# A minibinder against the acetolactate synthase small subunit

The target is the small subunit of a bacterial acetolactate synthase.

Target sequence: MEKHTIIITVANRIGVLARIAGLLSSRGFNIDSIIGAPTENPDIYKIHLVVGGTEQRIEQVTKQLNKLIDTVKIVDISHKKNYIVREFILIKVKAQKNRSEILELINVFKAKVVDMTRTHITIDISGPTLKIERFIDLLRPYGIKEFVKSGKIAVSEN

Starting binder: MKEEDFKPFIILIKVDGKYVGQVVLETKDGEVVFLKTFIADDNKEALKRLVEVIKEKEEKLRKLISQ

Computed backbone of the complex, before any changes:
Amino acid sequence: MEKHTIIITVANRIGVLARIAGLLSSRGFNIDSIIGAPTENPDIYKIHLVVGGTEQRIEQVTKQLNKLIDTVKIVDISHKKNYIVREFILIKVKAQKNRSEILELINVFKAKVVDMTRTHITIDISGPTLKIERFIDLLRPYGIKEFVKSGKIAVSEN
Amino acid sequence: MKEEDFKPFIILIKVDGKYVGQVVLETKDGEVVFLKTFIADDNKEALKRLVEVIKEKEEKLRKLISQ
């Protein structure tokens, strides 16, 4: 099953994200990831979507997303070569609140608690760059006190 | 405060057969005013949950801008 990376540029307004997520939910697309963040232009929002399926199915996804009134642009960038990249990091995160959520994230990502106090948790994690980046992104709102990366090691995917 | 004073972030990713989702709303100064993380067992549940949490974040946002 092929994976397609689609970049969706939309207006940054209340309701837009719910409409996009609702469309994806209602149509049953096989989603690997959705990552949405504001851009340097406060009126513009970008969503990176990785979805599995045939090219016909992906064309349906892009057509349906383009029909949304808030959509500015959709680009399918799927055919770029990838490298397998791995790295190791140590992360210290604030954990006086939301400790159980942080521990669940650690478990799902197969990370390791290497130190724990009443106010923070220190975590080691290794893996592909994307795994590491997503783990950091999910921890960021809780308050990352510090982290140190080992650097990236990469080999071609094939 | 106006709508443009807030930054919404969303993540939904597949990790080792499960889905992790997160919806965050920050002020322009970086203060987190909404944060919800969830874990789901399959794609359909994950997307339904994401829609629900996005709508929760929007309710919070509407209250913040109506003050």

Every structure here is a computed model, and every effect on binding is predicted from those models rather than measured.

## The first strand and its surroundings

The first variant is E3->L + F9->Y. Binder E3 lies against target R13 and I14, hydrogen bonding to the I14 backbone, while binder F9 rests on target A37 and P38. Predicted binding is essentially unchanged, so the starting design remains the baseline. L3 retains only the I14 packing, and Y9 keeps both partners, suggesting that either aromatic ring fits.

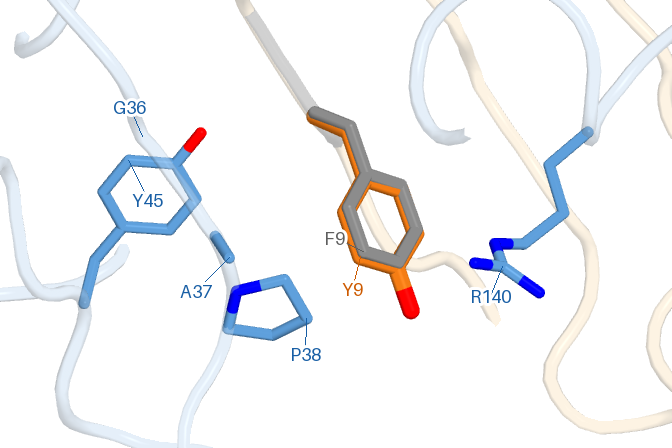
F9->Y beside target A37 and P38, with the old side chain gray, the new one orange and target residues blue. Only one of the repeated predictions is pictured each time, with dashes for its possible hydrogen bonds; the text follows the consensus of the predictions, so the two can differ.

F9->P + I65->L removes that ring and alters a helix residue that grazes target I14. The modelled interface deteriorates, leaving no reliable pose. Proline lacks both an aromatic face and a backbone NH, so it probably suits this strand poorly.

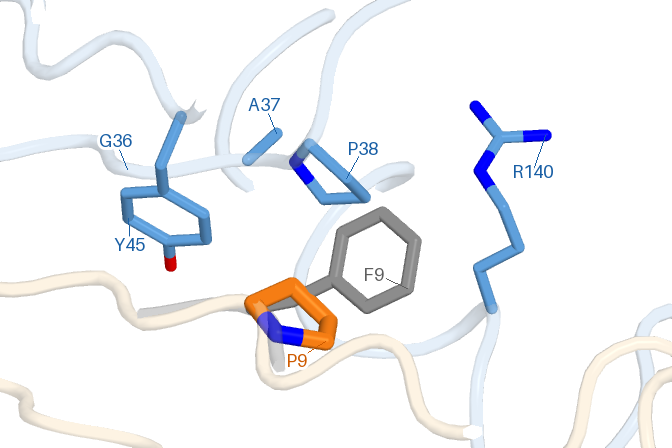
F9->P near target G36, A37 and P38.

In I11->Y + L12->S + K14->R, the original isoleucine touches target D137 and L138, while binder L12 and K14 pair through their backbones with target I34 and D32. Expected binding stays about level, and the baseline stands. The binder shifts: Y11 and S12 have no steady partners, R14 brushes target R134, and binder I13 gains target L138. These contacts do not explain why losing the pairing costs so little.

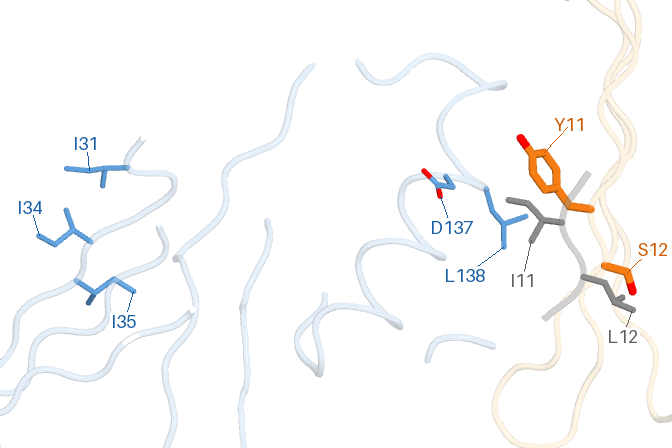
I11->Y + L12->S with target I34, D137 and L138.

I10->N + V24->M changes two hydrophobic residues. Binder I10 packs against target L17 and pairs with the G36 backbone, and binder V24 meets target P141. The variant is predicted to diminish binding and cannot be placed confidently. A polar amide beside target L17 may be costly, although neither mutation is tested alone.

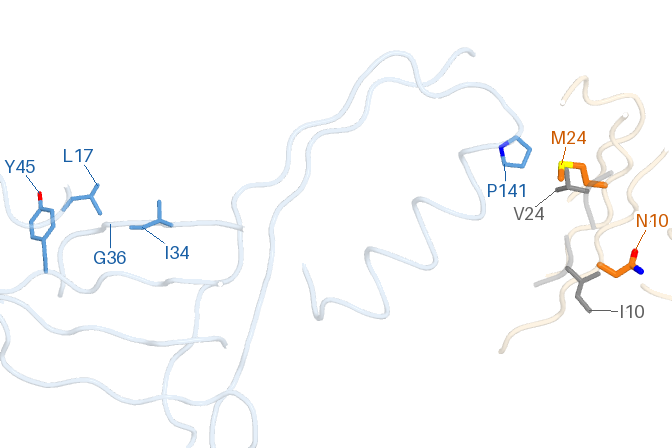
I10->N + V24->M with target L17, G36 and P141.

Next comes V15->M + L47->A. Binder V15 contacts target V108 and F109, while L47 reaches from the binder helix to target L24, S25 and I31. The pair is expected to hurt binding. No dependable pose emerges, but alanine plausibly leaves a gap where leucine covers a hydrophobic patch.

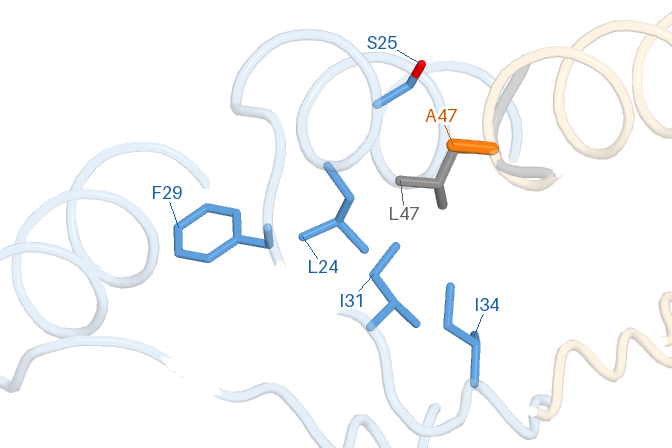
L47->A facing target L24, S25 and I31.

F9->P + L12->M + V32->K revisits the residues on target A37, P38 and I34, and changes a loop valine that skims target P141. Again the modelled interface deteriorates and the placement is uncertain. Proline 9 is a suspect, having now appeared in two weaker variants.

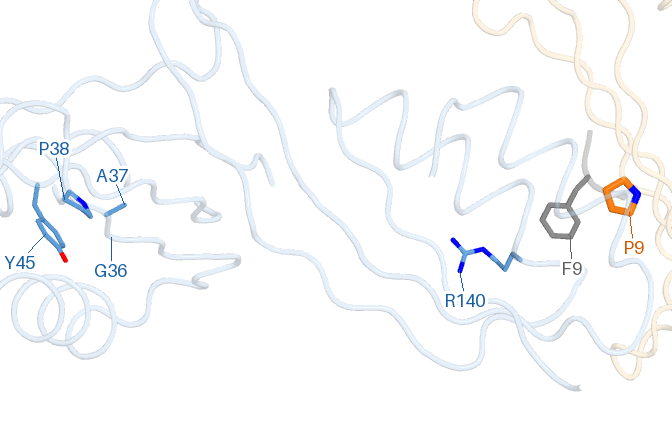
F9->P alongside target A37, P38 and Y45.

## The helix and the face of the sheet

T37->I + E58->I replaces two polar side chains. Binder T37 touches target L105 and hydrogen bonds to Y142; binder E58 lies on target I14 and bonds to the G15 backbone. The mutations are predicted to diminish binding, with no trustworthy pose. Isoleucine's side chain cannot hydrogen bond, which may matter at either site.

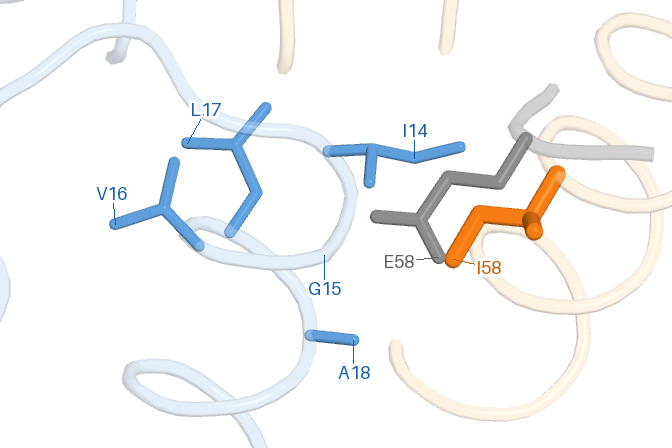
E58->I near target I14 and G15.

V15->F + T37->F + E58->V alters the same two positions, plus the valine against target V108 and F109. The modelled interface deteriorates sharply. New contacts cannot be read reliably, though two added rings might crowd the surface while polar contacts are lost.

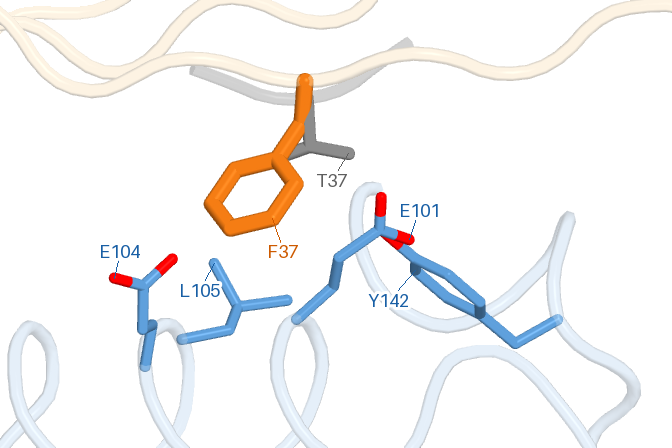
T37->F among target E104, L105 and Y142.

With L12->K + V24->A + K48->M, the outgoing residues contact target I34, P141 and, faintly, S25, respectively. This is expected to hurt binding, and the binder finds no convincing position. A charge beside hydrophobic target I34 is one possible cause, since the earlier variant with neutral serine here is tolerated.

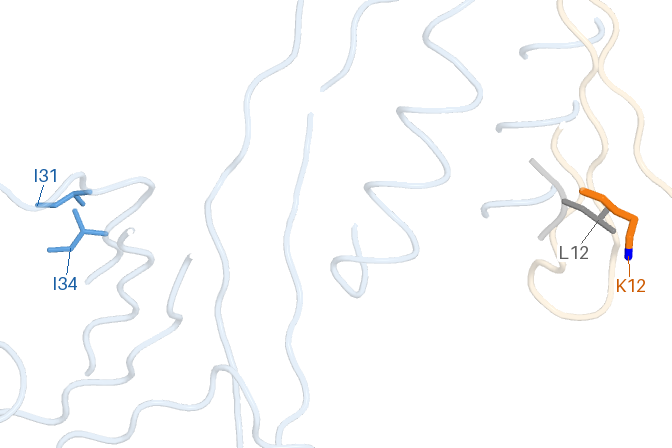
L12->K beside target I31 and I34.

Y19->M + Q22->F + V32->Y involves two hydrogen bonds to the target backbone, from binder Y19 to I31 and from binder Q22 to L138. Binder Q22 also touches target P141, as V32 marginally does. The combination is predicted to diminish binding greatly. Without a credible pose, lost hydrogen bonds and added bulk are only candidate explanations.

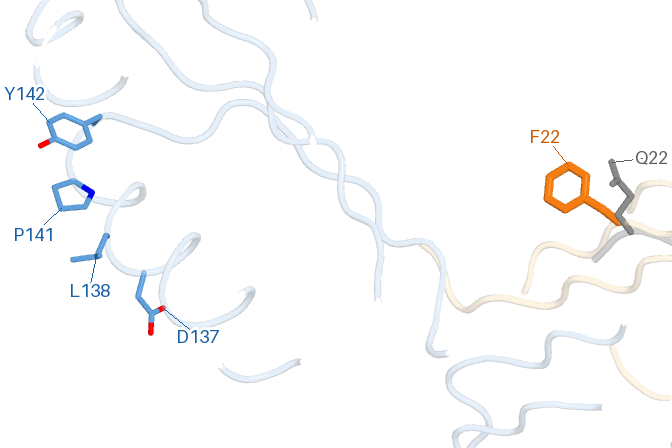
Q22->F near target L138 and P141.

E3->S + I54->M changes the loop residue on target R13 and I14 and the helix residue on target L17 and A18. The modelled interface deteriorates, and its geometry becomes uncertain. Because the variant with leucine at position 3 is tolerated, flexible methionine may be a poor substitute for branched I54, though serine could also contribute.

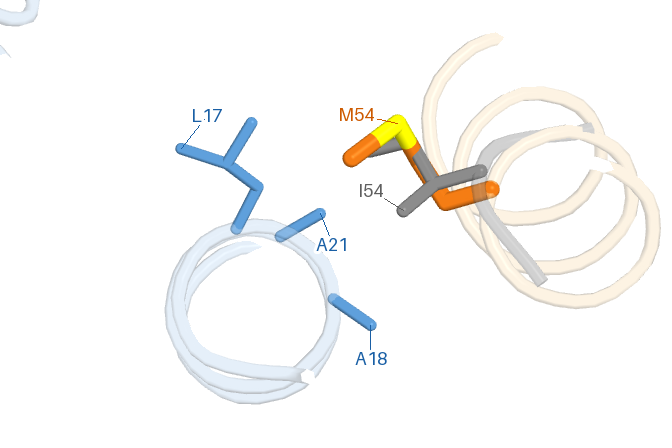
I54->M opposite target L17, A18 and A21.

V15->M + Q22->V + E58->T replaces the partners of target V108 and F109, L138 and P141, and I14 and G15, respectively. Predicted binding hardly moves, so the baseline is still the starting design. M15 now meets target V148, V22 has no consistent partner, and T58 just reaches target I14. Binder I11 gains target I35, and binder I13 gains target K149 and S150, which may offset the losses.

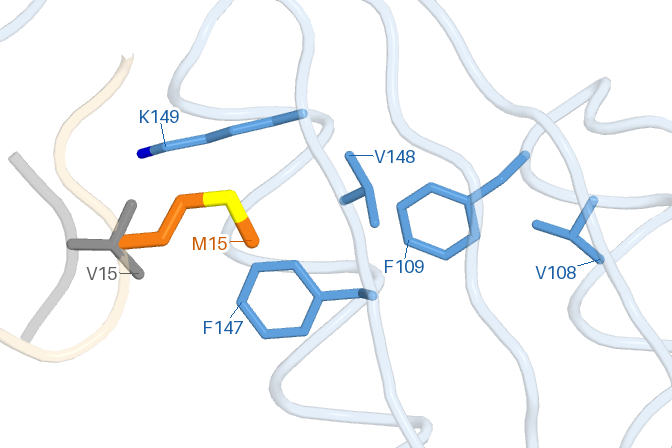
V15->M with target V108, F109 and V148.

## Around the target's N12 to S25 loop and helix

In P8->A + F9->Y + K57->M, binder P8 starts against target L17 and Y45, with a backbone hydrogen bond to the latter. Binder F9 covers target A37 and P38, and binder K57 grazes target L17. This variant is predicted to boost binding and becomes the baseline. A8 keeps the hydrogen bond but loses the packing, while Y9 and M57 match their predecessors' contacts. Alanine may let the strand settle better, but the contacts do not explain the gain, and no single mutation can be credited.

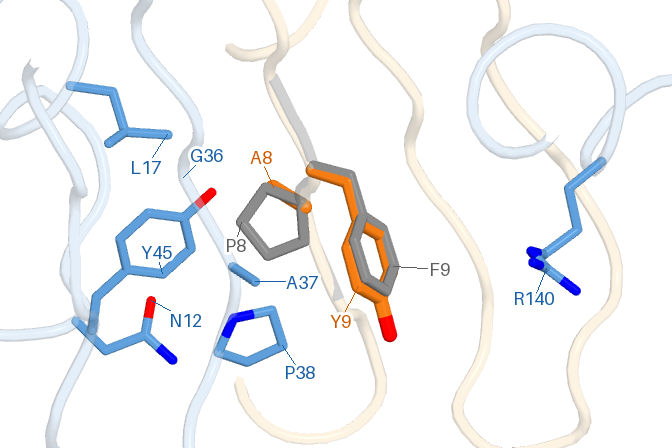
P8->A + F9->Y with target L17, A37, P38 and Y45.

On that background comes E3->K + T37->R. Binder E3 packs against target I14 and bonds to its backbone, and binder T37 bonds to target Y142. The modelled interface improves greatly, and both mutations join the baseline. K3 hydrogen bonds to both the backbone and side chain of target N12 and lies along R13 and I14, whereas R37 has no stable target contact. Lysine's reach and donor group offer a likely reason, although its effect is not separated from that of R37.

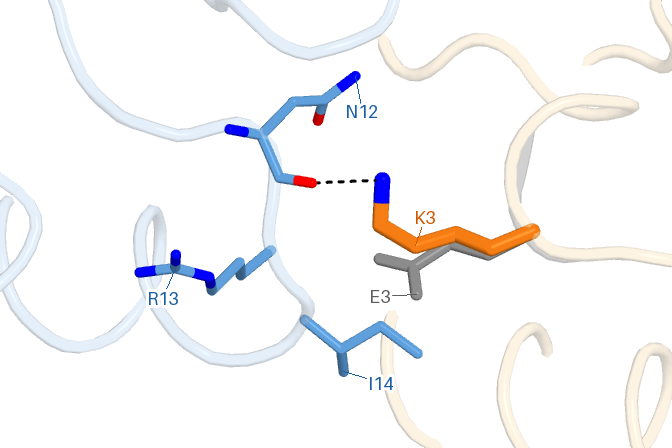
E3->K beside target N12, R13 and I14.

I10->L + Y19->R + L50->Y changes the isoleucine on target L17 and G36, the tyrosine bonded to target I31, and a leucine lightly touching target A21 and I34. It is expected to hurt binding badly and is not kept. L10 preserves its contacts and adds target Y45, R19 bonds to target N30 instead, and Y50 presses on target I34. The lost I31 bond or a strained fit may outweigh the extra packing.

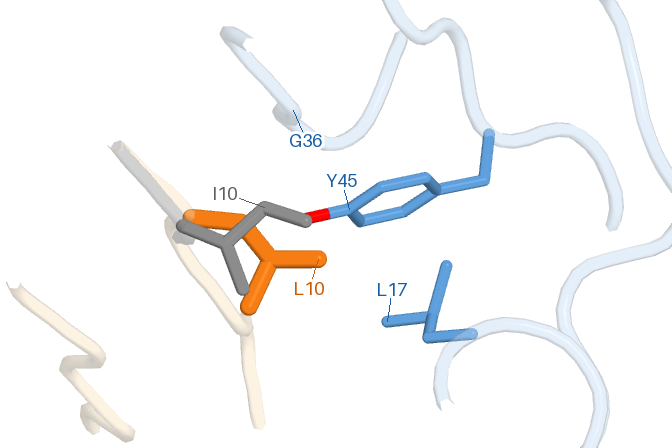
I10->L with target L17, G36 and Y45, the old binder overlaid on the new pose.

L47->F + E58->V alters the helix residue on target L24, S25 and I31 and the one on target I14 and G15. The modelled interface deteriorates severely. F47 adds target I34, but V58 loses the G15 hydrogen bond and scarcely reaches that loop. Binder K3 also loses its bond to the target N12 side chain, and binder L61 leaves target I14. The larger ring may displace the helix just as its hold on the loop weakens.

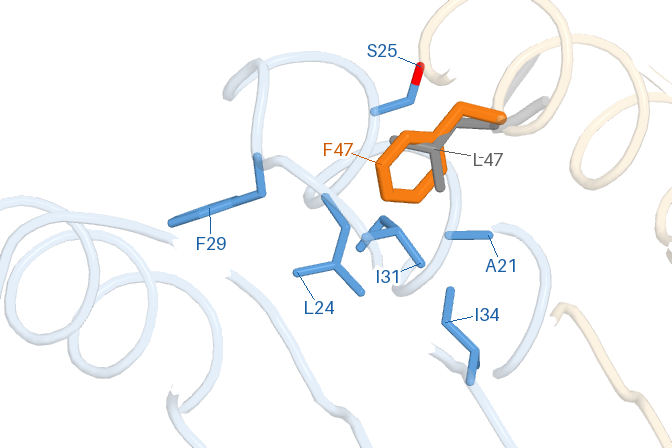
L47->F among target L24, S25, I31 and I34.

## The interface as a whole

The best design carries E3->K + P8->A + F9->Y + T37->R + K57->M. Its interface is confidently modelled, and it is predicted to bind far better than the start.

Final binder: MKKEDFKAYIILIKVDGKYVGQVVLETKDGEVVFLKRFIADDNKEALKRLVEVIKEMEEKLRKLISQ

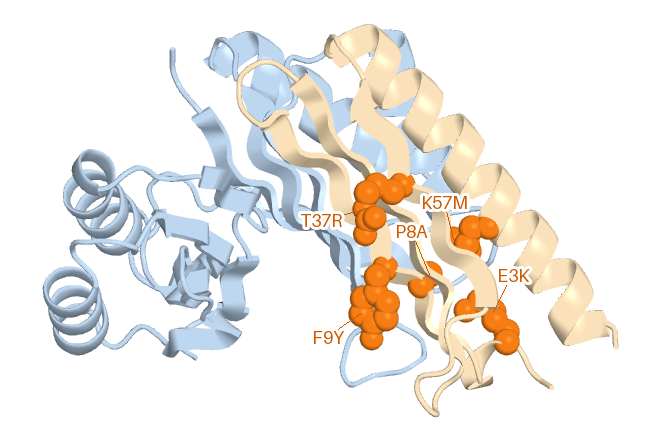
The final complex, with the target pale blue, the binder pale orange and mutated side chains as orange spheres.

The predictions favor a binder strand whose positions 10, 12 and 14 pair with the backbone of target G36, I34 and D32. The preferred strand has alanine at 8, an aromatic ring at 9 over target A37 and P38, and isoleucine at 10 against target L17. Alongside it, the aliphatic binder residues L47, V51 and I54 cover the target helix from L17 to S25.

Polar side chains secure the edges: binder K3 bonds to target N12, binder E58 to target G15, and binder Y19 and N43 to the backbone around target I31. Since the mutations come in groups, the cautions are tentative. The predictions disfavor proline at 9, asparagine at 10, lysine at 12, a much smaller or larger residue at 47, replacing tyrosine 19, and a purely hydrophobic side chain at 58.